# Editing a minibinder against a hemerythrin domain

The target was a hemerythrin domain-containing protein from Streptantibioticus silvisoli, possibly a single domain of it. The site was a mostly helical surface that mixed charged side chains with hydrophobic patches.

Target sequence: MREADLLVRLTGEHRRTEALFDLMADFPPGDPRRRDLLDDILLVLARHAEAEEGFLYPAVRAYLDDGDRLADAKLAEHAVLKRRLADLAVRTDGDQAFDDLTGQLRTFLAAHTADEENELFPRLAAACPPDRLDEIGRKARAADADADADRDLD

Starting binder, 66 residues: PPTMREIIRKRLQSNLDYVLRNGAFAYPGGPPAPPPRPLTEENKEYYREEYAELFERLVEKLEARQ

Predicted complex (target, then binder):
């Protein structure tokens, strides 16, 4: 199992999602590989949101003075994100609306993740004791391993 | 013309090089951020492994699209 704390993992997932959007744009409109890449983005984002909701935001509530307000705002953003993902999931890859919605999703996600990396992550890293932050990371990795084991048994 | 593997590798390698050079919390193309948290060698290896897995998954998925 690879060693990374929760914040290193989440940062990496933000970057890989950006790489997927960039790769998607390397194909012309209507290319079915754009839809293949969107499906990969949806998978990455679903797992990412679960880790944030299950581990990051609870830590934000516990360790930051305004943590409840911040976590509530991020959960509201996740609700919008999930609706945008659902709208895209039912679109065909030759539709102008597909391209417009993909661009809107990318813009929304960029603002969401930039705020997390510029404010939330640094504040949590400063306020949360290092031992506790390591423990949260281990719990998140254990949750990933349990999810992977369930998929392998299916 | 470039192969599917070459297209995917170019895009993923450029992105990986950025994150290894700039560290965690360094958002590409965003507003100036607080100084990035330096990556340990273990963190860098974590990213290399994640990108290698992504690369192989994308090659498999996108090449099957013949």
């Amino acid at each position: 199992m690879r060693e990374a704390d929760l914040l290193v993992r989440l940062t990496g997932e933000h970057r890989r999602t950006e790489a997927l959007f960039d790769l998607m744009a390397d194909f012309p409109p209507g290319d079915p590989r754009r839809r293949d890449l969107l499906d990969d983005i949806l998978l990455v984002l679903a797992r990412h949101a679960e880790a944030e909701e299950g581990f990051l935001y609870p830590a934000v509530r516990a360790y930051l003075d305004d943590g409840d307000r911040l976590a509530d705002a991020k959960l509201a953003e996740h609700a919008v994100l999930k609706r945008r993902l659902a709208d895209l999931a039912v679109r065909t890859d030759g539709d102008q609306a597909f391209d417009d919605l993909t661009g809107q999703l990318r813009t929304f996600l960029a603002a969401h993740t930039a705020d997390e990396e510029n404010e939330l992550f640094p504040r949590l890293a400063a306020a949360c004791p290092p031992d506790r932050l390591d423990e949260i990371g281990r719990k998140a990795r254990a949750a990933d391993a349990d999810a992977d084991a369930d998929r392998d048994l299916d | 013309p470039p192969t599917m593997r070459e297209i995917i590798r170019k895009r993923l390698q450029s992105n990986l090089d950025y994150v290894l050079r700039n560290g965690a919390f360094a958002y590409p193309g965003g507003p100036p951020a607080p100084p990035p948290r330096p990556l340990t060698e273990e963190n860098k290896e974590y990213y290399r492994e994640e990108y290698a897995e992504l690369f192989e998954r994308l090659v498999e998925k996108l090449e099957a699209r013949q």

All structures and binding outcomes here were predicted by computation, and none was measured in an assay. Each step edited the current lead, initially the starting binder, which met the target through two helices and the loop between them.

## Step 1

The binder's loop received Phe25Tyr, Ala33Asn and Pro35Leu. Phe25 had rested against target Leu7 and Phe121, and Ala33 against target Asn118, while Pro35 had no stable partner.

The combination was predicted to be very harmful. Tyr25 moved to target Arg15, Asn33 hydrogen-bonded to target Glu117 and Asn118, and Leu35 met target Thr11. Leaving the hydrophobic patch probably cost more than these contacts returned.

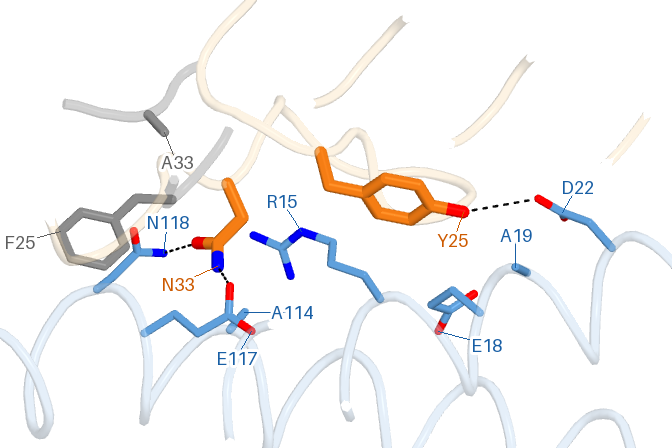
Phe25Tyr and Ala33Asn near target Arg15, Glu117 and Asn118, with the old binder overlaid on the new pose (old side chains gray, new orange, target residues blue). Dashes in these pictures mark polar contacts in a single prediction; only those that persist from model to model count as bonds in the text.

## Step 2

Lys61Asn and Leu62Tyr changed the second helix. Lys61 had formed a salt bridge with target Asp40, and Leu62 had nestled among target Phe27, Arg33, Asp36 and Leu37.

The pair was predicted to be harmful. Asn61 only grazed target Asp40, and Tyr62 kept just target Arg33 and Leu37. Either the lost charge pairing or a poorly fitting ring could have been responsible.

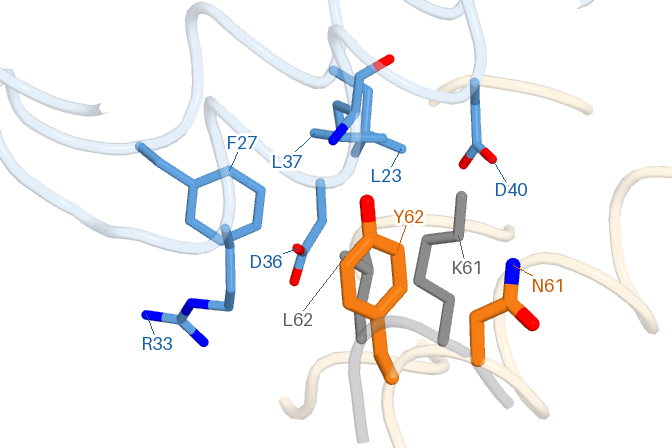
Lys61Asn and Leu62Tyr beside target Phe27, Arg33, Leu37 and Asp40.

## Step 3

This step combined Arg11Phe, Asn15His and Asn43Glu. Arg11 had paired with target Asp26, Asn15 had hydrogen-bonded to the backbone of target Arg15, and Asn43 had touched target Val8.

The edits came out as harmless in prediction, and the current lead stayed. The pose changed, however: Phe11 lay against target Leu42, Ala46 and Lys82, and His15 bonded to the backbone of target Ala79. The result therefore said little about the original site.

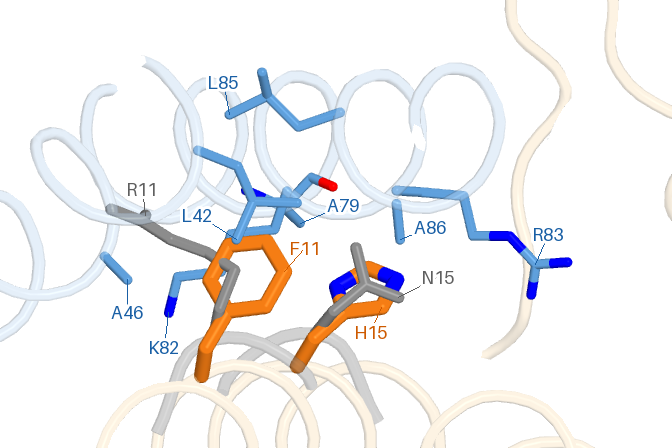
Arg11Phe and Asn15His near target Leu42, Ala79 and Lys82, with the old binder overlaid on the new pose.

## Step 4

Met4Lys and Tyr27Asn came next. Met4 had leaned on target Phe27 and Arg33. Tyr27 had covered target Arg15, Ala110 and Ala114 and hydrogen-bonded to target Glu18.

A strongly harmful effect was predicted. Lys4 put positive charge beside target Arg33, and the short Asn27 only brushed the surface. Repulsion and lost packing may both have contributed.

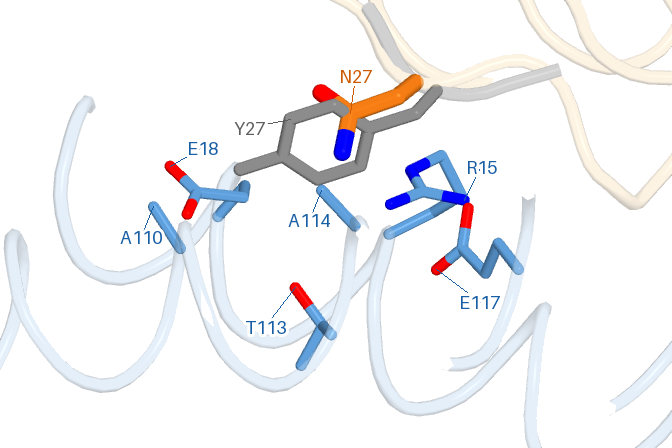
Tyr27Asn near target Arg15, Glu18, Ala110 and Ala114.

## Step 5

The edits were Tyr27Trp, Arg37Thr and Arg57Trp. Tyr27 had bonded to target Glu18, while Arg37 and Arg57 had formed salt bridges with target Asp5 and Asp40, respectively.

This set was also predicted to be very harmful. Trp27 lay against target Arg106 and Ala110, and all three polar interactions vanished. Their loss was a plausible cause.

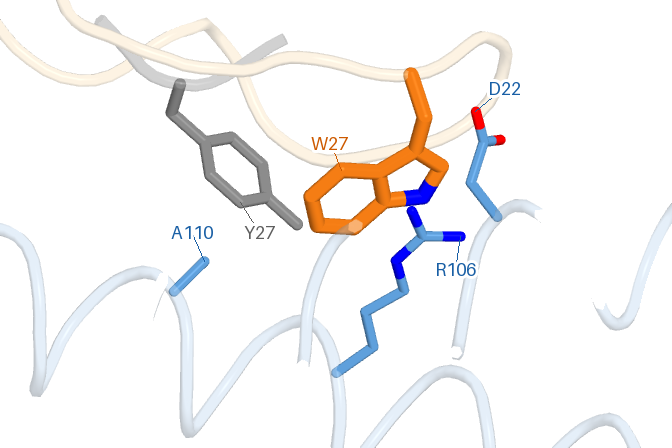
Tyr27Trp near target Arg106 and Ala110, with the old binder overlaid on the new pose.

## Step 6

Asn15His, Ala24Leu and Tyr27Gln were made together. Asn15 had contacted target Arg15 and Ala19, Ala24 had touched target Thr11, and Tyr27 had bonded to target Glu18.

Predicted to be helpful, all three were carried forward into the current lead. His15 hydrogen-bonded to target Asp22, Leu24 reached target Val8 as well as Thr11, and Gln27 settled against target Ala114 and Glu117. The new bond and wider hydrophobic coverage may have outweighed losing the ring, but no edit was isolated.

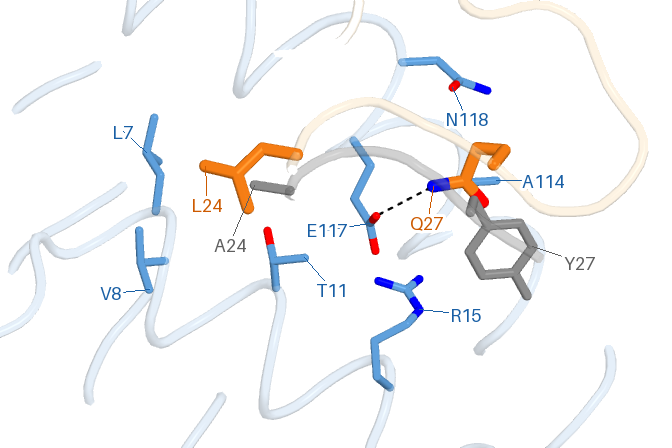
Tyr27Gln and Ala24Leu with target Val8, Thr11, Ala114 and Glu117.

## Step 7

This step introduced Arg11His, Tyr47Phe and Glu53Ser. Arg11 had paired with target Asp26, Tyr47 had bonded to the backbone of target Val8, and Glu53 had no lasting contact.

The changes were predicted to be harmless but were not kept. His11 hydrogen-bonded to target Asp26, and Phe47 still covered target Val8 and Gly12, so the replacements apparently did similar work.

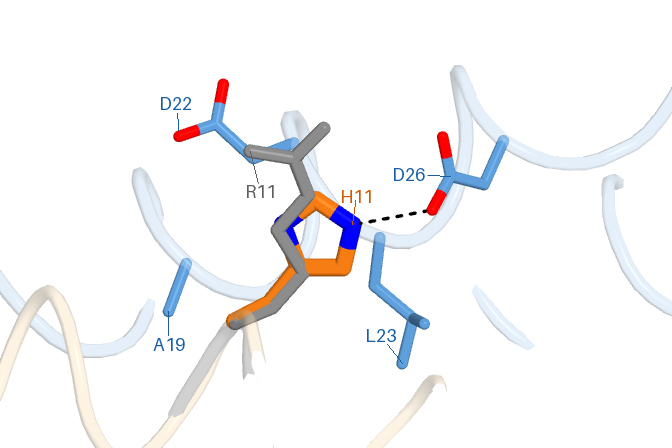
Arg11His beside target Asp22, Leu23 and Asp26.

## Step 8

Pro1Gly and Ile8Val altered the binder's N-terminal region. Pro1 had no regular partner, and Ile8 had touched target Leu23.

The predicted effect was neutral, leaving the current lead in place. Val8 of the binder still reached target Leu23, suggesting that a smaller hydrophobic group sufficed.

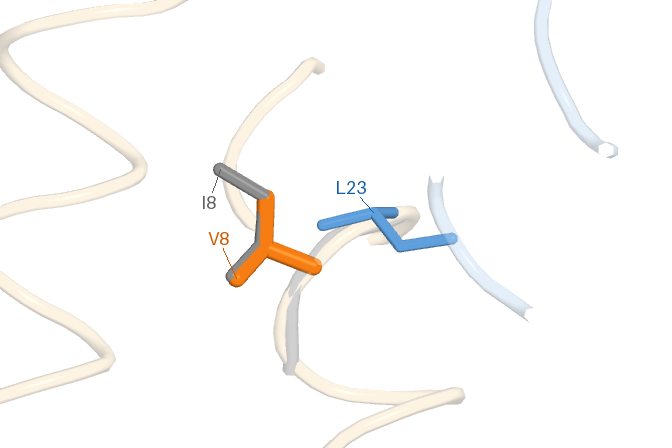
Ile8Val beside target Leu23.

## Step 9

Phe25Tyr was paired with Asn43Glu. Phe25 had sat against target Leu7, Phe121, Pro122 and Ala125, and Asn43 against target Val8.

The pair was predicted to be helpful and joined the current lead. Tyr25 contacted target Thr11, Glu117, Phe121 and Pro122, and binder Gln27 gained a hydrogen bond to target Asn118. Glu43 stayed on target Val8 despite the like charge of target Asp5 nearby. Unlike in step 1, the tyrosine remained on the hydrophobic patch, so its value probably depended on the surrounding loop.

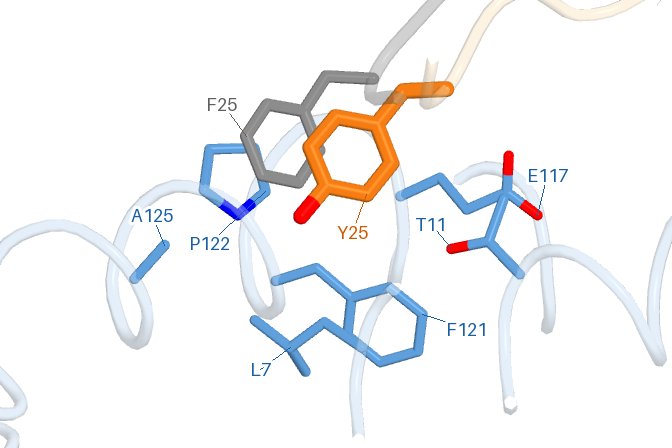
Phe25Tyr among target Thr11, Glu117, Phe121 and Pro122.

## Step 10

Tyr25Arg replaced the ring lying against target Phe121 and Pro122, and Glu53Asp shortened a side chain with no stable contact.

These edits were predicted to be harmful. Arg25 only skimmed target Arg15 and Glu117, binder Gln27 lost its bond to target Asn118, and Asp53 remained unengaged. Lost aromatic packing seemed the likeliest cause.

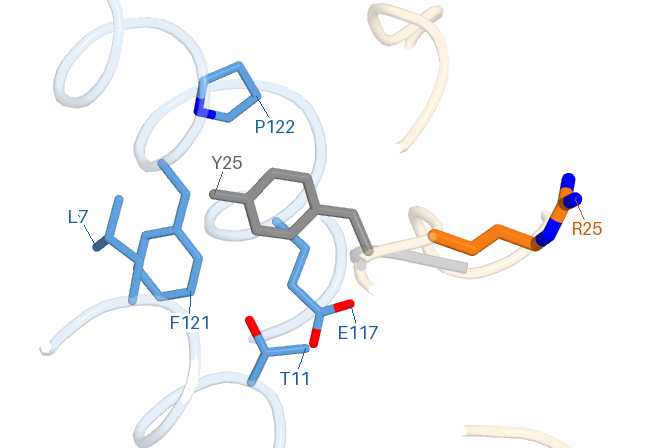
Tyr25Arg near target Thr11, Glu117, Phe121 and Pro122.

## Step 11

The binder received Ala26Arg, Pro28Asp and Tyr47Ser. The Ala26 backbone had bonded to target Arg15, which Pro28 grazed. Tyr47 had covered target Val8 and Gly12 and bonded to their backbones.

The set was predicted to be very harmful, and no reliable pose emerged. Contacts therefore could not explain the result.

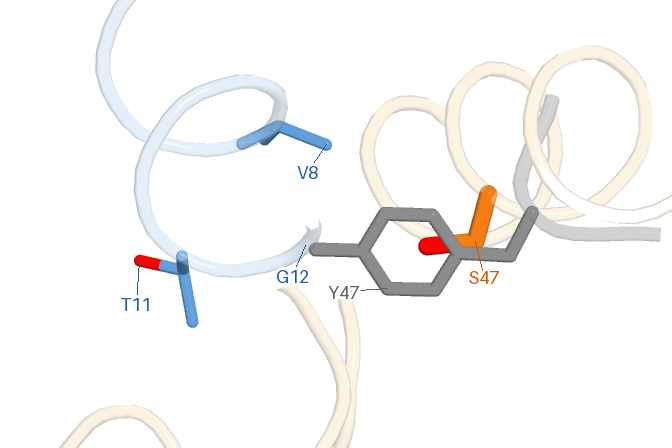
Tyr47Ser near target Val8, Thr11 and Gly12, with the variant overlaid on the earlier design's pose.

## Step 12

Gln27His and Arg37Tyr changed the loop. Gln27 had hydrogen-bonded to target Glu117 and Asn118, while Arg37 by now only brushed target Val8.

A harmful effect was predicted. His27 touched target Arg15 and Ala114 without either bond, and Tyr37 scarcely reached target Pro122. Glutamine's length and flexible amide may have suited this polar spot better.

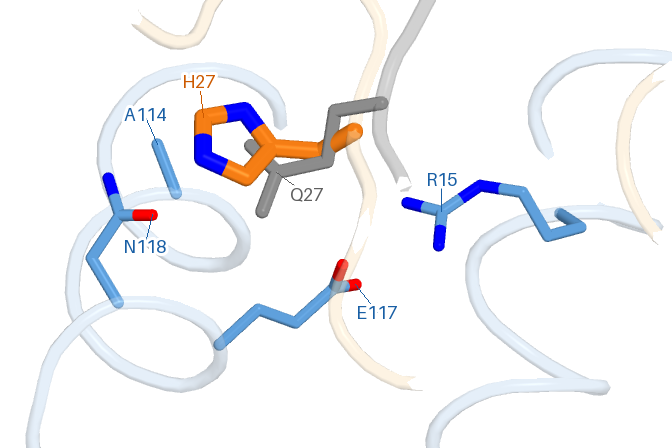
Gln27His with target Arg15, Ala114, Glu117 and Asn118.

## Step 13

Ile7Leu, Glu42Lys and Tyr46Asn followed. Ile7 and Glu42 had made only glancing contacts, whereas Tyr46 had spanned target Arg2, Ala4, Val8 and Arg9.

Together they were predicted to be very harmful. Leu7 gained packing on target Leu23, Asp26 and Phe27, but Lys42 found no partner and Asn46 merely grazed target Glu3. Removing the broad tyrosine contact probably dominated.

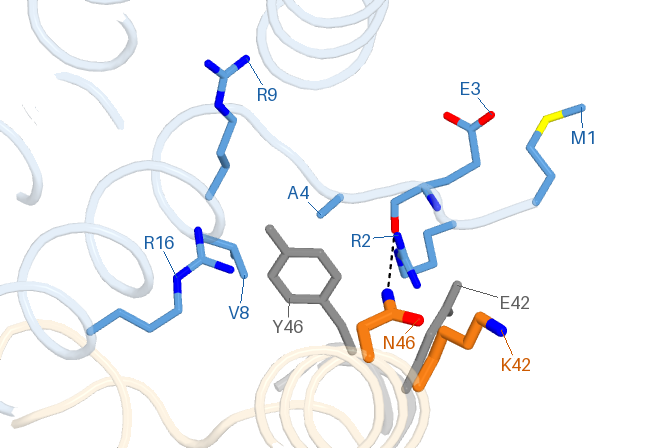
Tyr46Asn and Glu42Lys near target Arg2, Glu3, Ala4, Val8 and Arg9.

## Step 14

This step made Pro35Leu and Arg65Ser. Pro35 had no steady partner, while Arg65 had touched target Pro32 and Arg33 and formed a salt bridge with target Asp36.

The pair, predicted to be harmless, was not adopted. Leu35 stayed unengaged, and Ser65 hydrogen-bonded to target Asp36, perhaps compensating for the bridge.

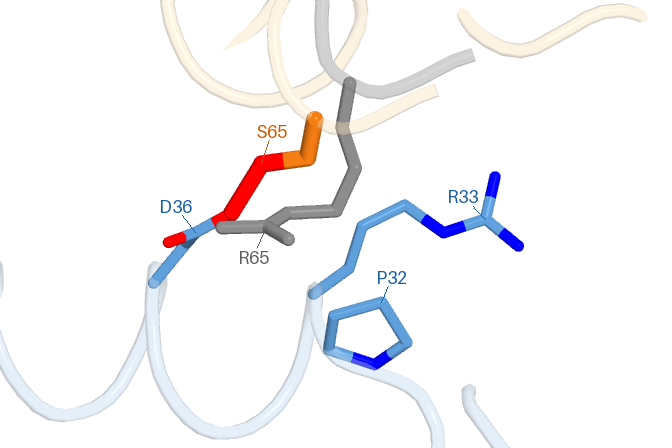
Arg65Ser beside target Pro32, Arg33 and Asp36.

## Step 15

Met4Thr, Arg21Gln and Arg57Glu were combined. Met4 had rested on target Phe27 and Arg33, Arg21 had no persistent contact, and Arg57 had paired with target Asp40.

Predicted binding was about unchanged, and the current lead stood. Thr4 hydrogen-bonded to target Arg33, and Glu57 formed a salt bridge with target Arg16. Switching partners probably made the charge reversal tolerable.

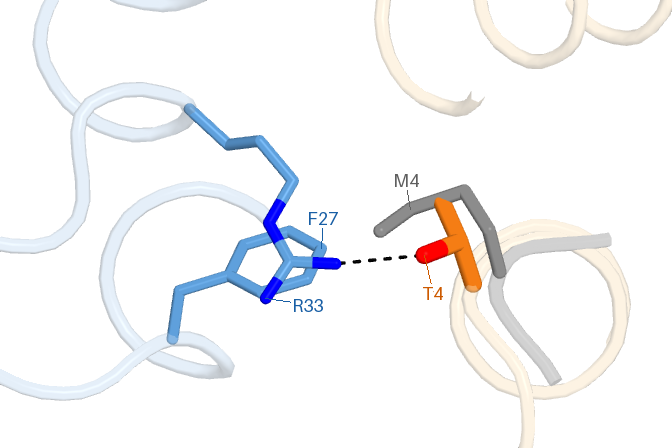
Met4Thr beside target Phe27 and Arg33.

## Step 16

Met4Thr was tried with Ile8Val. Met4 had contacted target Phe27 and Arg33, and Ile8 had lightly touched target Leu23.

The edits were predicted to be harmless and were not retained. Thr4 again bonded to target Arg33, and binder Val8 met target Leu23. Binder Ile7 reached target Phe27, possibly standing in for the methionine.

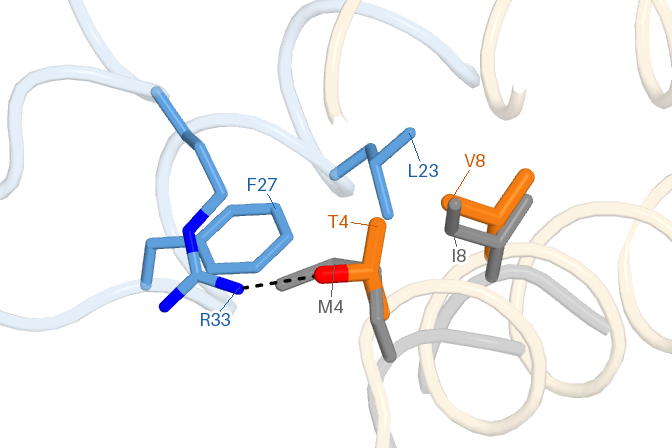
Met4Thr and Ile8Val with target Leu23, Phe27 and Arg33.

## Step 17

The edits were Met4Gln, Tyr47Asn and Lys61His. Met4 had touched target Phe27 and Arg33, Tyr47 had covered target Val8 and Gly12, and Lys61 had leaned on target Asp36.

The combination was harmless in prediction, and the current lead remained. Gln4 and His61 hydrogen-bonded to target Arg33 and Asp40, respectively, while Asn47 only skimmed target Gly12 and Arg16. The new bonds may have offset the missing ring.

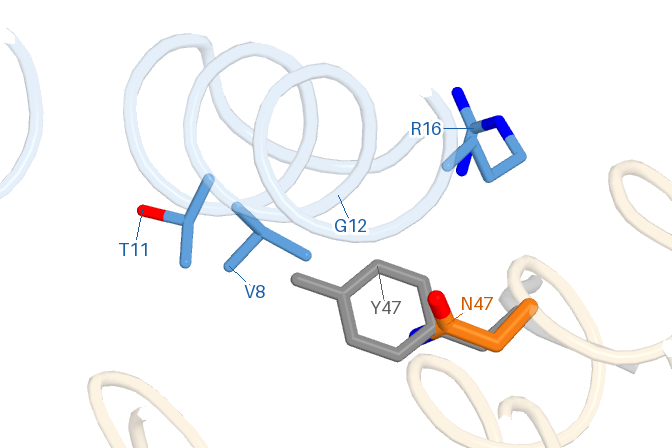
Tyr47Asn near target Val8, Gly12 and Arg16.

## The resulting design and what the target favored

The best design came from step 9 and carried Asn15His, Ala24Leu, Phe25Tyr, Tyr27Gln and Asn43Glu. Its predicted binding was far better than the starting binder's, and its interface was modelled with confidence.

Final sequence: PPTMREIIRKRLQSHLDYVLRNGLYAQPGGPPAPPPRPLTEEEKEYYREEYAELFERLVEKLEARQ

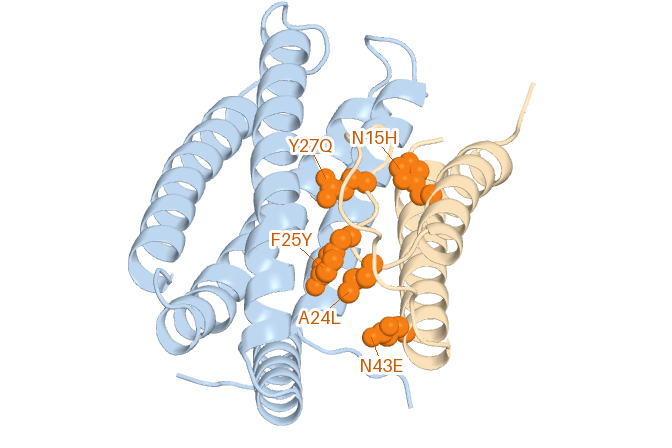
The final complex, with the target pale blue, the binder pale orange and side chains that differ from the start as orange spheres.

Because edits came in groups, preferences at single positions remained inferences. In the binder's loop, the predictions favored leucine at 24 over target Val8 and Thr11, an aromatic ring at 25 against target Phe121 and Pro122, and glutamine at 27 bonding to target Glu117 and Asn118. On the binder's helices, they favored histidine at 15 facing target Asp22, tyrosine at 46 across the target's N-terminal residues, and leucine at 62 against target Phe27 and Leu37.

Binder positions 4, 8, 11, 47, 57, 61 and 65 tolerated some changes when contacts were kept or replaced. The predictions argued against lysine at 4 beside target Arg33, arginine at 25, asparagine, histidine or tryptophan at 27, and a small polar side chain at 46.